Reshaping a minibinder against a type 12 methyltransferase

The surface this 65-residue helical minibinder covers on its target, a type 12 methyltransferase from Nitrospinota, spans parts of two helices, a strand and the neighbouring loops. It mixes small nonpolar and aromatic side chains with charged ones.

Target sequence: MQCLLCHSDSEPFTKSQGRSFHLCRVCQLVFVTPDFLLPETEEKERYLEHENSLENQGYVKMFRDKIEVIQQHCTDIQSVLDYGCGYAPVLCALLEREGYSATGYDSYFFPEWEDAAGYDLIVSTEAFEHFRNPRKELERIEAAINDAGYLAVMTKWYPVKDKQPDANAFQSWYYQRDPTHIVFYGPATFAWIADHLGMKSVYDNAFDFVIMRKTNAAEII

Starting binder: MSEAEDRRLAREAAAKVGVDIDSDEGLDRLIDLAMEGEVPVSEEETQELLAAVHRYMYRRKRRER

Co-folded model of the target and the binder:
Amino acid sequence: MQCLLCHSDSEPFTKSQGRSFHLCRVCQLVFVTPDFLLPETEEKERYLEHENSLENQGYVKMFRDKIEVIQQHCTDIQSVLDYGCGYAPVLCALLEREGYSATGYDSYFFPEWEDAAGYDLIVSTEAFEHFRNPRKELERIEAAINDAGYLAVMTKWYPVKDKQPDANAFQSWYYQRDPTHIVFYGPATFAWIADHLGMKSVYDNAFDFVIMRKTNAAEII
Amino acid sequence: MSEAEDRRLAREAAAKVGVDIDSDEGLDRLIDLAMEGEVPVSEEETQELLAAVHRYMYRRKRRER
């Protein structure tokens, strides 16, 4: 079966709760086979249930903590895109409080896309694990990042043992049990993404957050 | 939910706590009061209000750009 991200060969990895997972041999993306994807109407209903629980101090603190890390590792940011902003664009509001110009995109709730728009930072929180076509989403994201701009991604990294995805730990891992979570990322996957998009990592915490910077044309030479 | 409905929910809540929704500061204050449990509505209504205020504030700011 072809990898959803790099299009290389994939192999059976594990099964859990009636879903089958494949592992890409090249980028180590773990993904659900197509027969187990939720209908889009059911997926949207689950997103609305998540949003109805978001407006507490814990989520705001989590977003503020990520903004702090961004401010420590990113420079010259004015325009920000929240990629997968959800039903209520809370992160956009927090970014605006910090003086950024924030735009939200969400395929269900804020689907308008400006082809000519460019951003100094694209932030995506709790969205990457839902991408039905991660290759297309990432290429769209890359095209929208200004020169020397940044991509910041928050998504749980799958468990690893001896630098390989750990199938036994994955099978008991709560993050794969959500039926809307269909693609999963590890260290090798983000290394592949950075290389494919012409970016380099400037920060990661090795479990759920990575920041990459777009290499400008002068640095390629 | 429509922007008109989001605005109506925000205005009704703002009236209960004496804040203004015609400014960014007023909307931010309404959000803060709602998160602190200071708007006199149920917990379910609070979550609905927060979502409505965030959507309204976002769309309002986009028009002002």
């Amino acid at each position: 079966m072809q990898c959803l991200l790099c299009h290389s060969d994939s192999e059976p990895f594990t099964k859990s709760q009636g879903r089958s997972f494949h592992l890409c041999r090249v980028c180590q993306l773990v993904f659900v086979t197509p027969d187990f994807l939720l209908p889009e109407t059911e997926e949207k209903e689950r997103y609305l249930e998540h949003e109805n629980s978001l407006e507490n101090q814990g989520y705001v603190k989590m977003f503020r903590d990520k903004i702090e890390v961004i401010q420590q590792h990113c420079t010259d940011i004015q325009s920000v895109l929240d990629y997968g902003c959800g039903y209520a664009p809370v992160l956009c509001a927090l970014l605006e409080r910090e003086g950024y110009s924030a735009t939200g995109y969400d395929s269900y709730f804020f689907p308008e896309w400006e082809d000519a728009a460019g951003y100094d930072l694209i932030v995506s929180t709790e969205a990457f694990e839902h991408f039905r076509n991660p290759r297309k989403e990432l290429e769209r994201i890359e095209a929208a990042i200004n020169d020397a701009g940044y991509l910041a991604v928050m998504t749980k990294w799958y468990p690893v043992k001896d630098k390989q995805p750990d199938a036994n730990a994955f099978q008991s891992w709560y993050y794969q049990r959500d039926p809307t979570h269909i693609v999963f990322y590890g260290p090798a996957t983000f290394a592949w993404i950075a290389d494919h998009l012409g970016m380099k990592s400037v920060y990661d915490n090795a479990f759920d957050f990575v920041i990459m910077r777009k290499t400008n044309a002068a640095e390629i030479i | 939910m429509s922007e008109a409905e989001d605005r109506r929910l925000a205005r009704e809540a703002a009236a209960k706590v004496g804040v203004d929704i015609d400014s960014d500061e007023g909307l931010d204050r309404l959000i803060d009061l709602a998160m602190e449990g200071e708007v006199p509505v149920s917990e379910e209504e609070t979550q609905e209000l927060l979502a409505a205020v965030h959507r309204y504030m976002y769309r309002r700011k986009r028009r002002e750009r």

Initially, the binder's second helix meets target Gln57, Val60 and Arg97, while its third runs from target Glu55 past Tyr87 and Val90 to Thr103 and Phe110. All structures here are models, so read every effect on binding as a prediction rather than a measurement. Each trial makes substitutions in the parent, the best binder design so far, and is compared with it.

1. The variant with Met35 to Glu and Arg65 to Ala is predicted to be a much weaker binder than the parent. In the parent, Met35 rests against target Gln57 and Val60, and Arg65 hydrogen-bonds to target Ser101. The variant cannot be placed reliably on the target. A charge beside valine and the removal of a hydrogen-bond donor are both plausible costs. The parent stays.

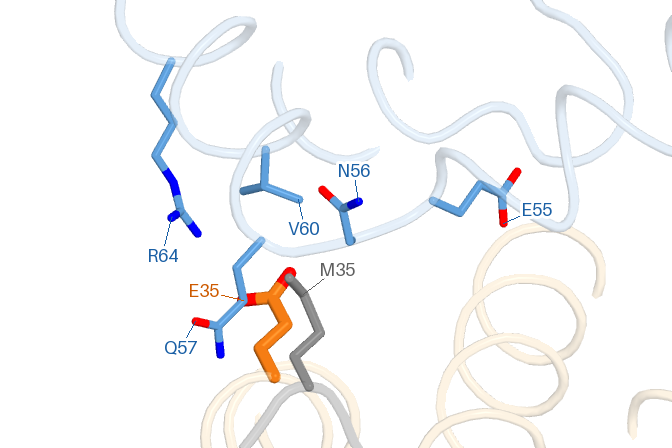
Met35 to Glu is shown near target Gln57 and Val60, with the old side chain gray, the new one orange and target residues blue. Here and below, any dashes link polar atoms that lie close in one sampled model; the text goes by what most predictions agree on, which may be fewer bonds.

2. Next come Ile31 to Trp and His54 to Asp, a pair predicted to underperform the parent badly. Ile31 only grazes target Arg97, while His54 lies against target Val90. The variant finds no convincing binding position and is dropped. Tryptophan may be too bulky, or aspartate too costly to strip of water beside a valine.

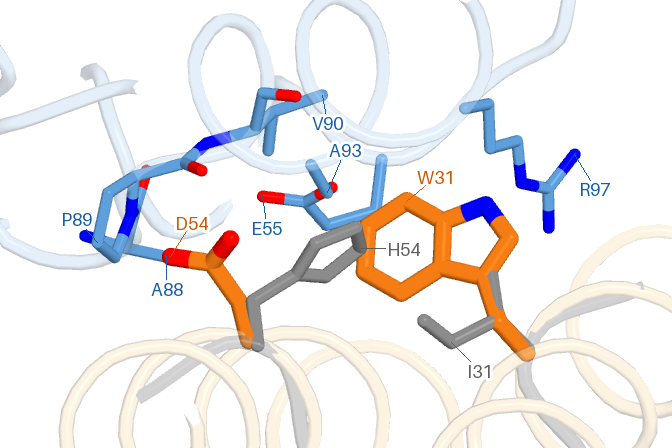
Ile31 to Trp and His54 to Asp are overlaid on the parent's pose near target Val90, Ala93 and Arg97.

3. Applied to the parent, Arg59 to Tyr and Lys61 to Arg favor binding in the model. Tyr59 keeps the contact with target Phe110, and an aromatic ring may suit that partner better. Arg61 still touches target Glu96 but lacks the lysine's salt bridge. Elsewhere, binder Arg55 gains a hydrogen bond to the backbone of target Tyr87. Both substitutions enter the parent, with neither credited alone.

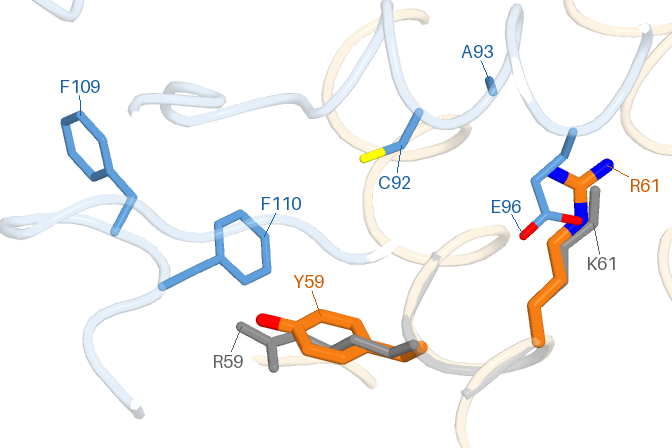
Arg59 to Tyr and Lys61 to Arg are shown with target Glu96 and Phe110.

4. When His54 to Leu and Arg61 to Lys are applied, predicted binding persists about unchanged. Leucine takes over the contact with target Val90, and lysine restores the salt bridge to target Glu96, while binder Met35 slips off target Gln57. Unless the effects cancel, position 54 does not need histidine and position 61 accepts either positive side chain. The parent stands.

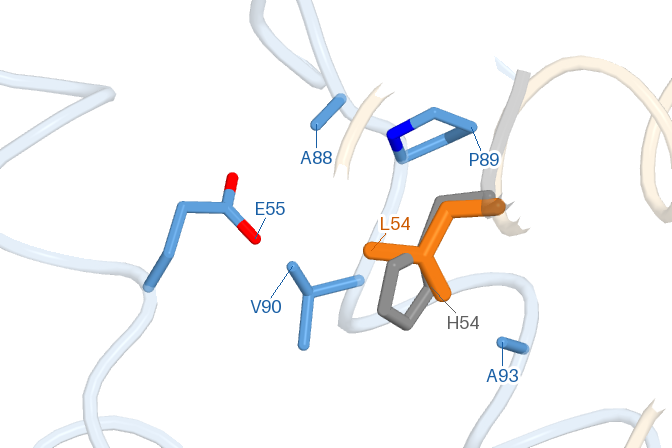
His54 to Leu is shown beside target Pro89, Val90 and Ala93.

5. If Arg62 to Asn and Arg65 to Gln go ahead, the parent is expected to be the better binder by far. In the parent, Arg62 bonds to target Thr103 and Glu114, and Arg65 to target Glu96 and Ser101. Neither replacement holds a lasting contact. The shorter, neutral amides probably lack the reach and charge for this acidic region, and the arginines stay.

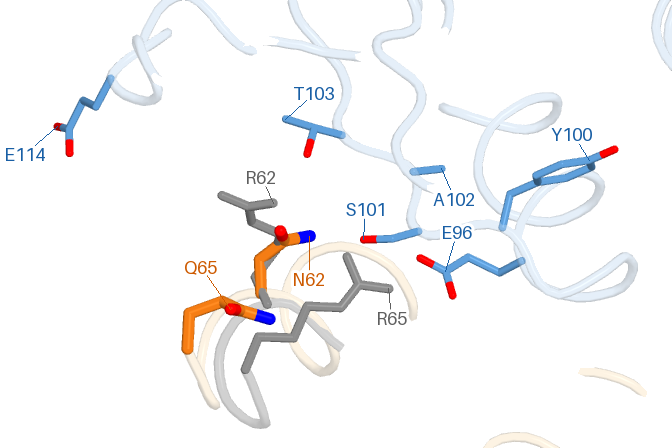
Arg62 to Asn and Arg65 to Gln are shown with target Glu96, Ser101, Thr103 and Glu114.

6. The predicted effect of Glu36 to Lys and Ala51 to Glu on binding is strongly negative. Lys36 gives up the glutamate's faint contact with target Gln57. Binder Glu51 touches target Tyr87, as alanine does, and also Ala88, so the contacts alone do not explain the drop. Burying a carboxylate near target Glu55 is one possible cause. Neither substitution is kept.

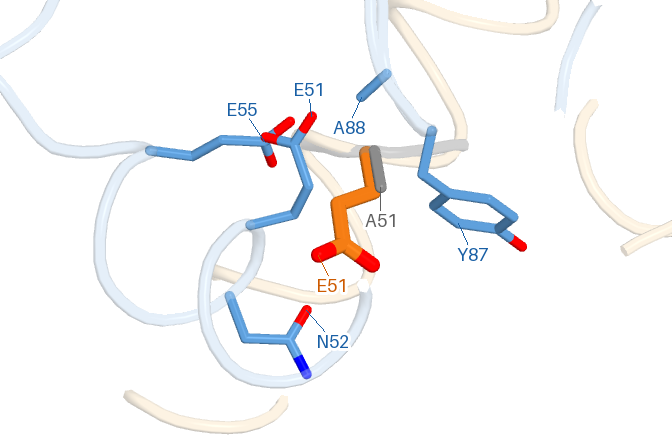
Ala51 to Glu is shown among target Glu55, Tyr87 and Ala88.

7. The variant with Met35 to Leu and His54 to Tyr is modeled as a stronger binder than the parent. Leu35 retains the contacts with target Gln57 and Val60, adds target Asn56, and hydrogen-bonds through its backbone to that same Gln57. Tyr54 extends beyond target Val90 to Ala93. Fuller coverage of these small nonpolar residues may explain the gain, and the pair is carried forward.

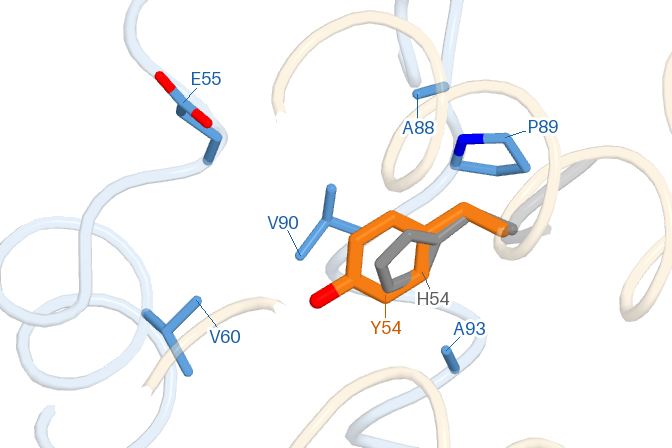
His54 to Tyr is shown with target Val90 and Ala93.

8. Together, Met1 to Glu and Arg62 to Met are predicted to roughly match the parent. Position 1 loses its backbone hydrogen bond to target Tyr87. Met62 merely brushes target Ala102, where arginine hydrogen-bonds to target Thr103, and binder Asp28 loses its backbone bond to target Arg97. These bonds appear dispensable here, suggesting that the damage in trial 5 is not simply from losing Arg62. The parent is retained.

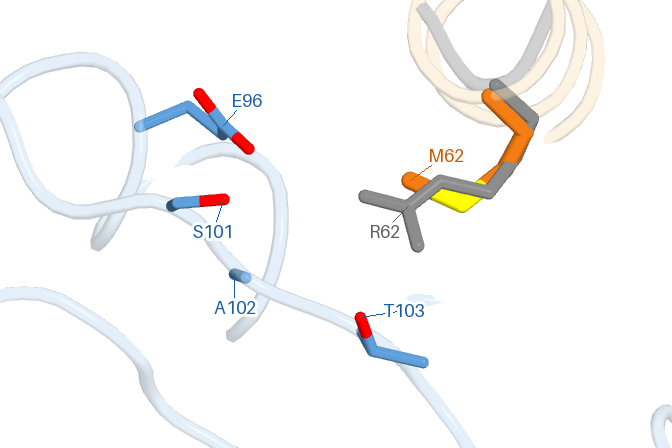
Arg62 to Met is shown beside target Ala102 and Thr103.

9. Leu50 to Ile and Tyr59 to His are essentially binding-neutral in the model. The contact at position 50 shifts from target Glu55 to Asn56, and binder Gln47 no longer leans on Glu55. His59 meets target Phe110 as tyrosine does, so a smaller ring seems adequate. The parent does not change.

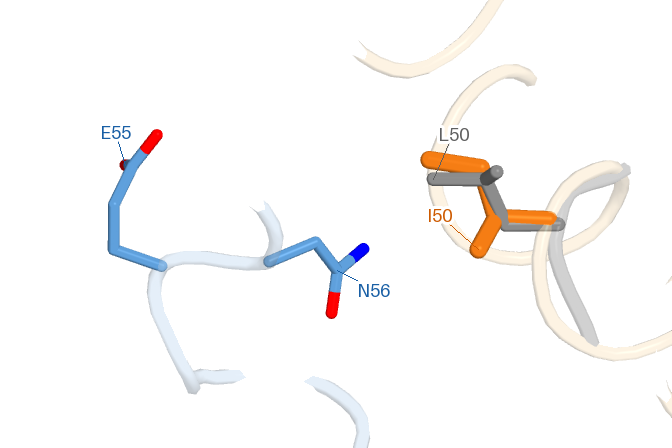
Leu50 to Ile is shown next to target Glu55 and Asn56.

10. When Gln47 to Asp and Tyr58 to Leu are applied, binding should weaken sharply, according to the prediction. The parent's Tyr58 nestles among target Pro89, Cys92, Thr103, Gly104 and Phe110 and hydrogen-bonds to the Gly104 backbone. Leucine has neither the ring nor the hydroxyl, and aspartate could repel target Glu55, which Gln47 touches. The variant has no dependable placement and is set aside.

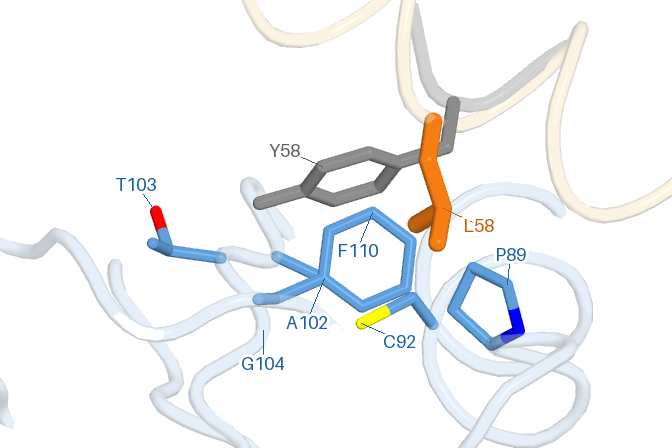
Tyr58 to Leu is overlaid on the parent's pose among target Pro89, Cys92, Gly104 and Phe110.

11. If Thr46 to Arg and Met57 to Gln go ahead, the parent is expected to be outperformed. Neither original residue holds a stable contact with the target; nor does Arg46, and binder Gln57 only skims target Ala93. The contacts leave the gain unexplained, though arginine and glutamine both suit exposed helix positions. Both join the parent.

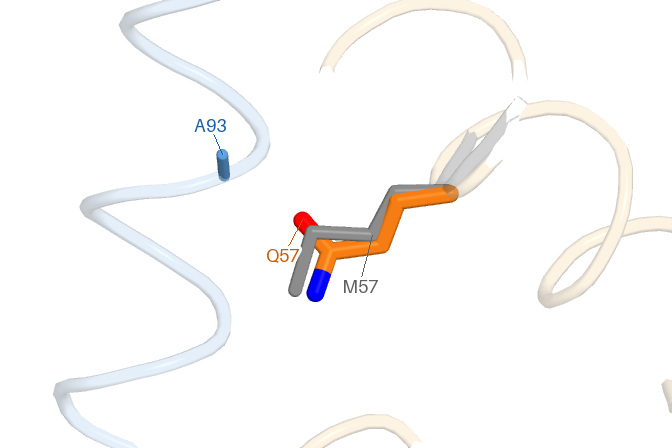
Binder Met57 to Gln is shown near target Ala93.

12. The computed effect of Arg55 to Tyr and Arg61 to Asn on binding is heavily negative. Arg55 lies along target Tyr87 and hydrogen-bonds to its backbone, while Arg61 reaches target Glu96. With both replaced, the model settles on no clear complex. Tyrosine may be unable to reproduce the backbone bond, and asparagine is short and uncharged. The parent keeps both arginines.

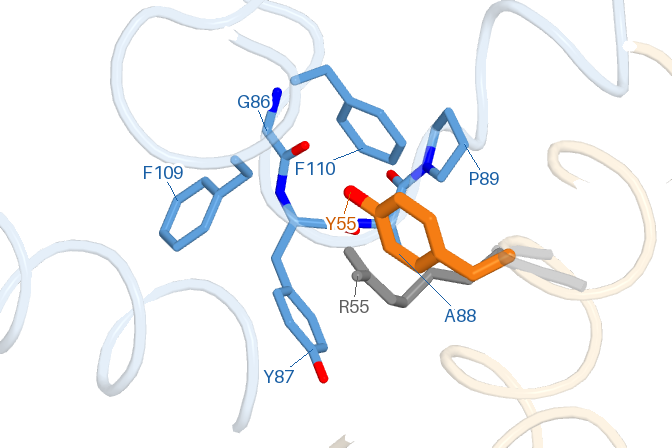
Arg55 to Tyr is overlaid on the parent's pose near target Tyr87 and Phe110.

13. The variant with Met1 to Trp and Arg62 to Thr is predicted to be a weaker binder than the parent. Trp1 trades a backbone hydrogen bond to target Tyr87 for contact with Tyr87 and Phe109. Thr62 lacks the arginine's salt bridge to target Glu114, and binder Arg55 replaces Tyr59 against target Phe110. Since trial 8 tolerates changes at both positions, this rearrangement or threonine's poor fit in helices may be responsible. The parent remains.

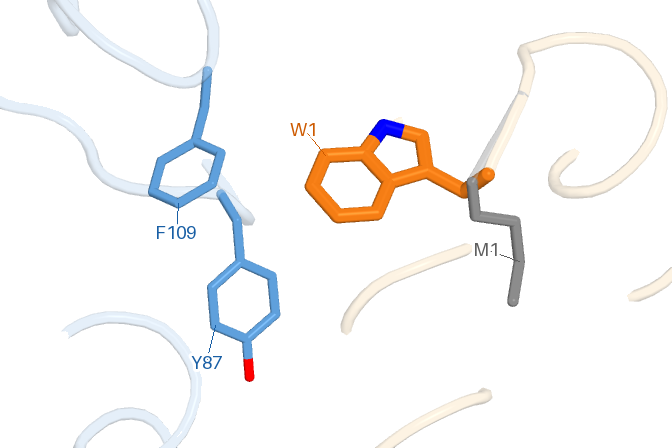
Met1 to Trp is shown with target Tyr87 and Phe109.

14. Combining Tyr54 to Ile with Tyr58 to Thr is predicted to underperform the parent by a wide margin. Ile54 keeps target Val90 but exchanges Ala93 for Ala88 and Pro89. Thr58 retains only target Pro89 and Phe110 and loses the Gly104 hydrogen bond. Binder Arg62 leaves target Glu114 for Gly104 and Phe110, and Leu35 stops resting on target Gln57. As in trial 10, an underfilled site at position 58 is the likely suspect, though not an isolated one. Both tyrosines stay.

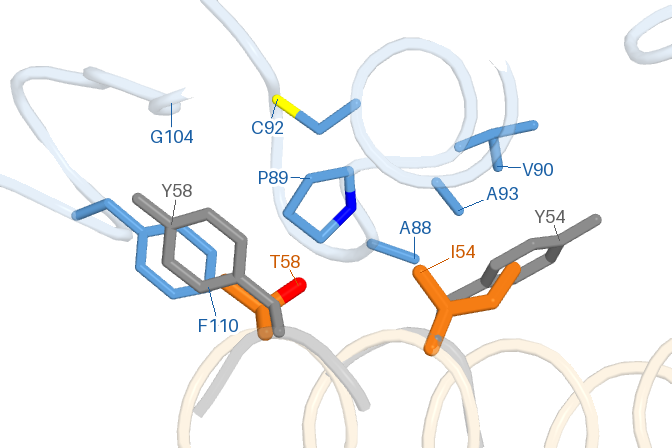
Tyr54 to Ile and Tyr58 to Thr are shown with target Pro89, Val90, Gly104 and Phe110.

15. Applied to the parent, Leu35 to His and Gln47 to Arg come out about binding-neutral in the prediction. His35 holds target Val60 but loses Asn56 and Gln57. Arg47 turns a glancing contact with target Glu55 into a salt bridge, and binder Arg46 now touches that glutamate too. The gains and losses may offset each other, and the parent is kept.

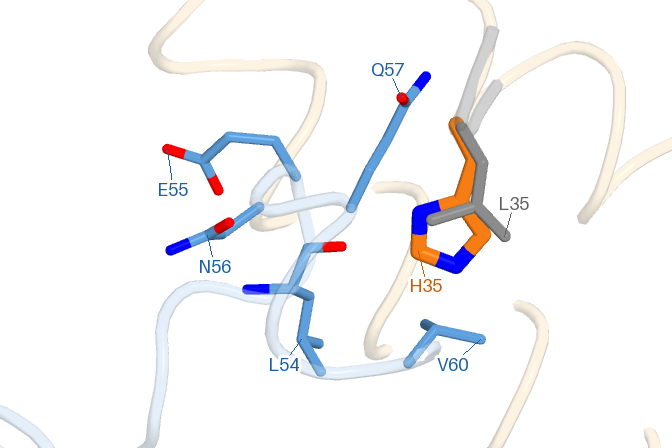
Leu35 to His is shown beside target Asn56, Gln57 and Val60.

The best design is the trial 11 variant, carrying Leu35, Arg46, Tyr54, Gln57, Tyr59 and Arg61. It has a confidently modeled interface and is predicted to bind far better than the starting design.

Final binder: MSEAEDRRLAREAAAKVGVDIDSDEGLDRLIDLALEGEVPVSEEERQELLAAVYRYQYYRRRRER

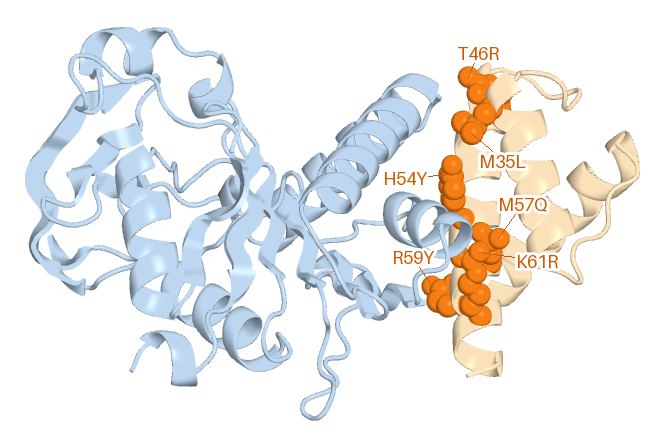
The final complex shows the target in pale blue and the binder in pale orange, with side chains that differ from the start as orange spheres.

Because substitutions come in pairs, preferences at single positions are inferences. At the center, the predictions favor binder Tyr58, with its ring between target Pro89 and Phe110 and its hydroxyl able to bond to the Gly104 backbone. Around it they favor sizeable, uncharged side chains: Tyr54 over target Val90 and Ala93, Leu35 against target Val60, and a ring at position 59 against target Phe110. Small Ala51 and long Arg55 suit the surface at target Tyr87.

At the edges, the models favor complementary charges: lysine or arginine at position 61 and Arg65 toward target Glu96. Binder Asp28 and Asp32 pair with target Arg97, though neither is varied. Positions 1, 50 and 62 tolerate some change. The predictions argue against shrinking Tyr58, against replacing Arg55 and Arg61 or Arg62 and Arg65 together with neutral residues, and against acidic side chains at binder positions 35, 47, 51 and 54.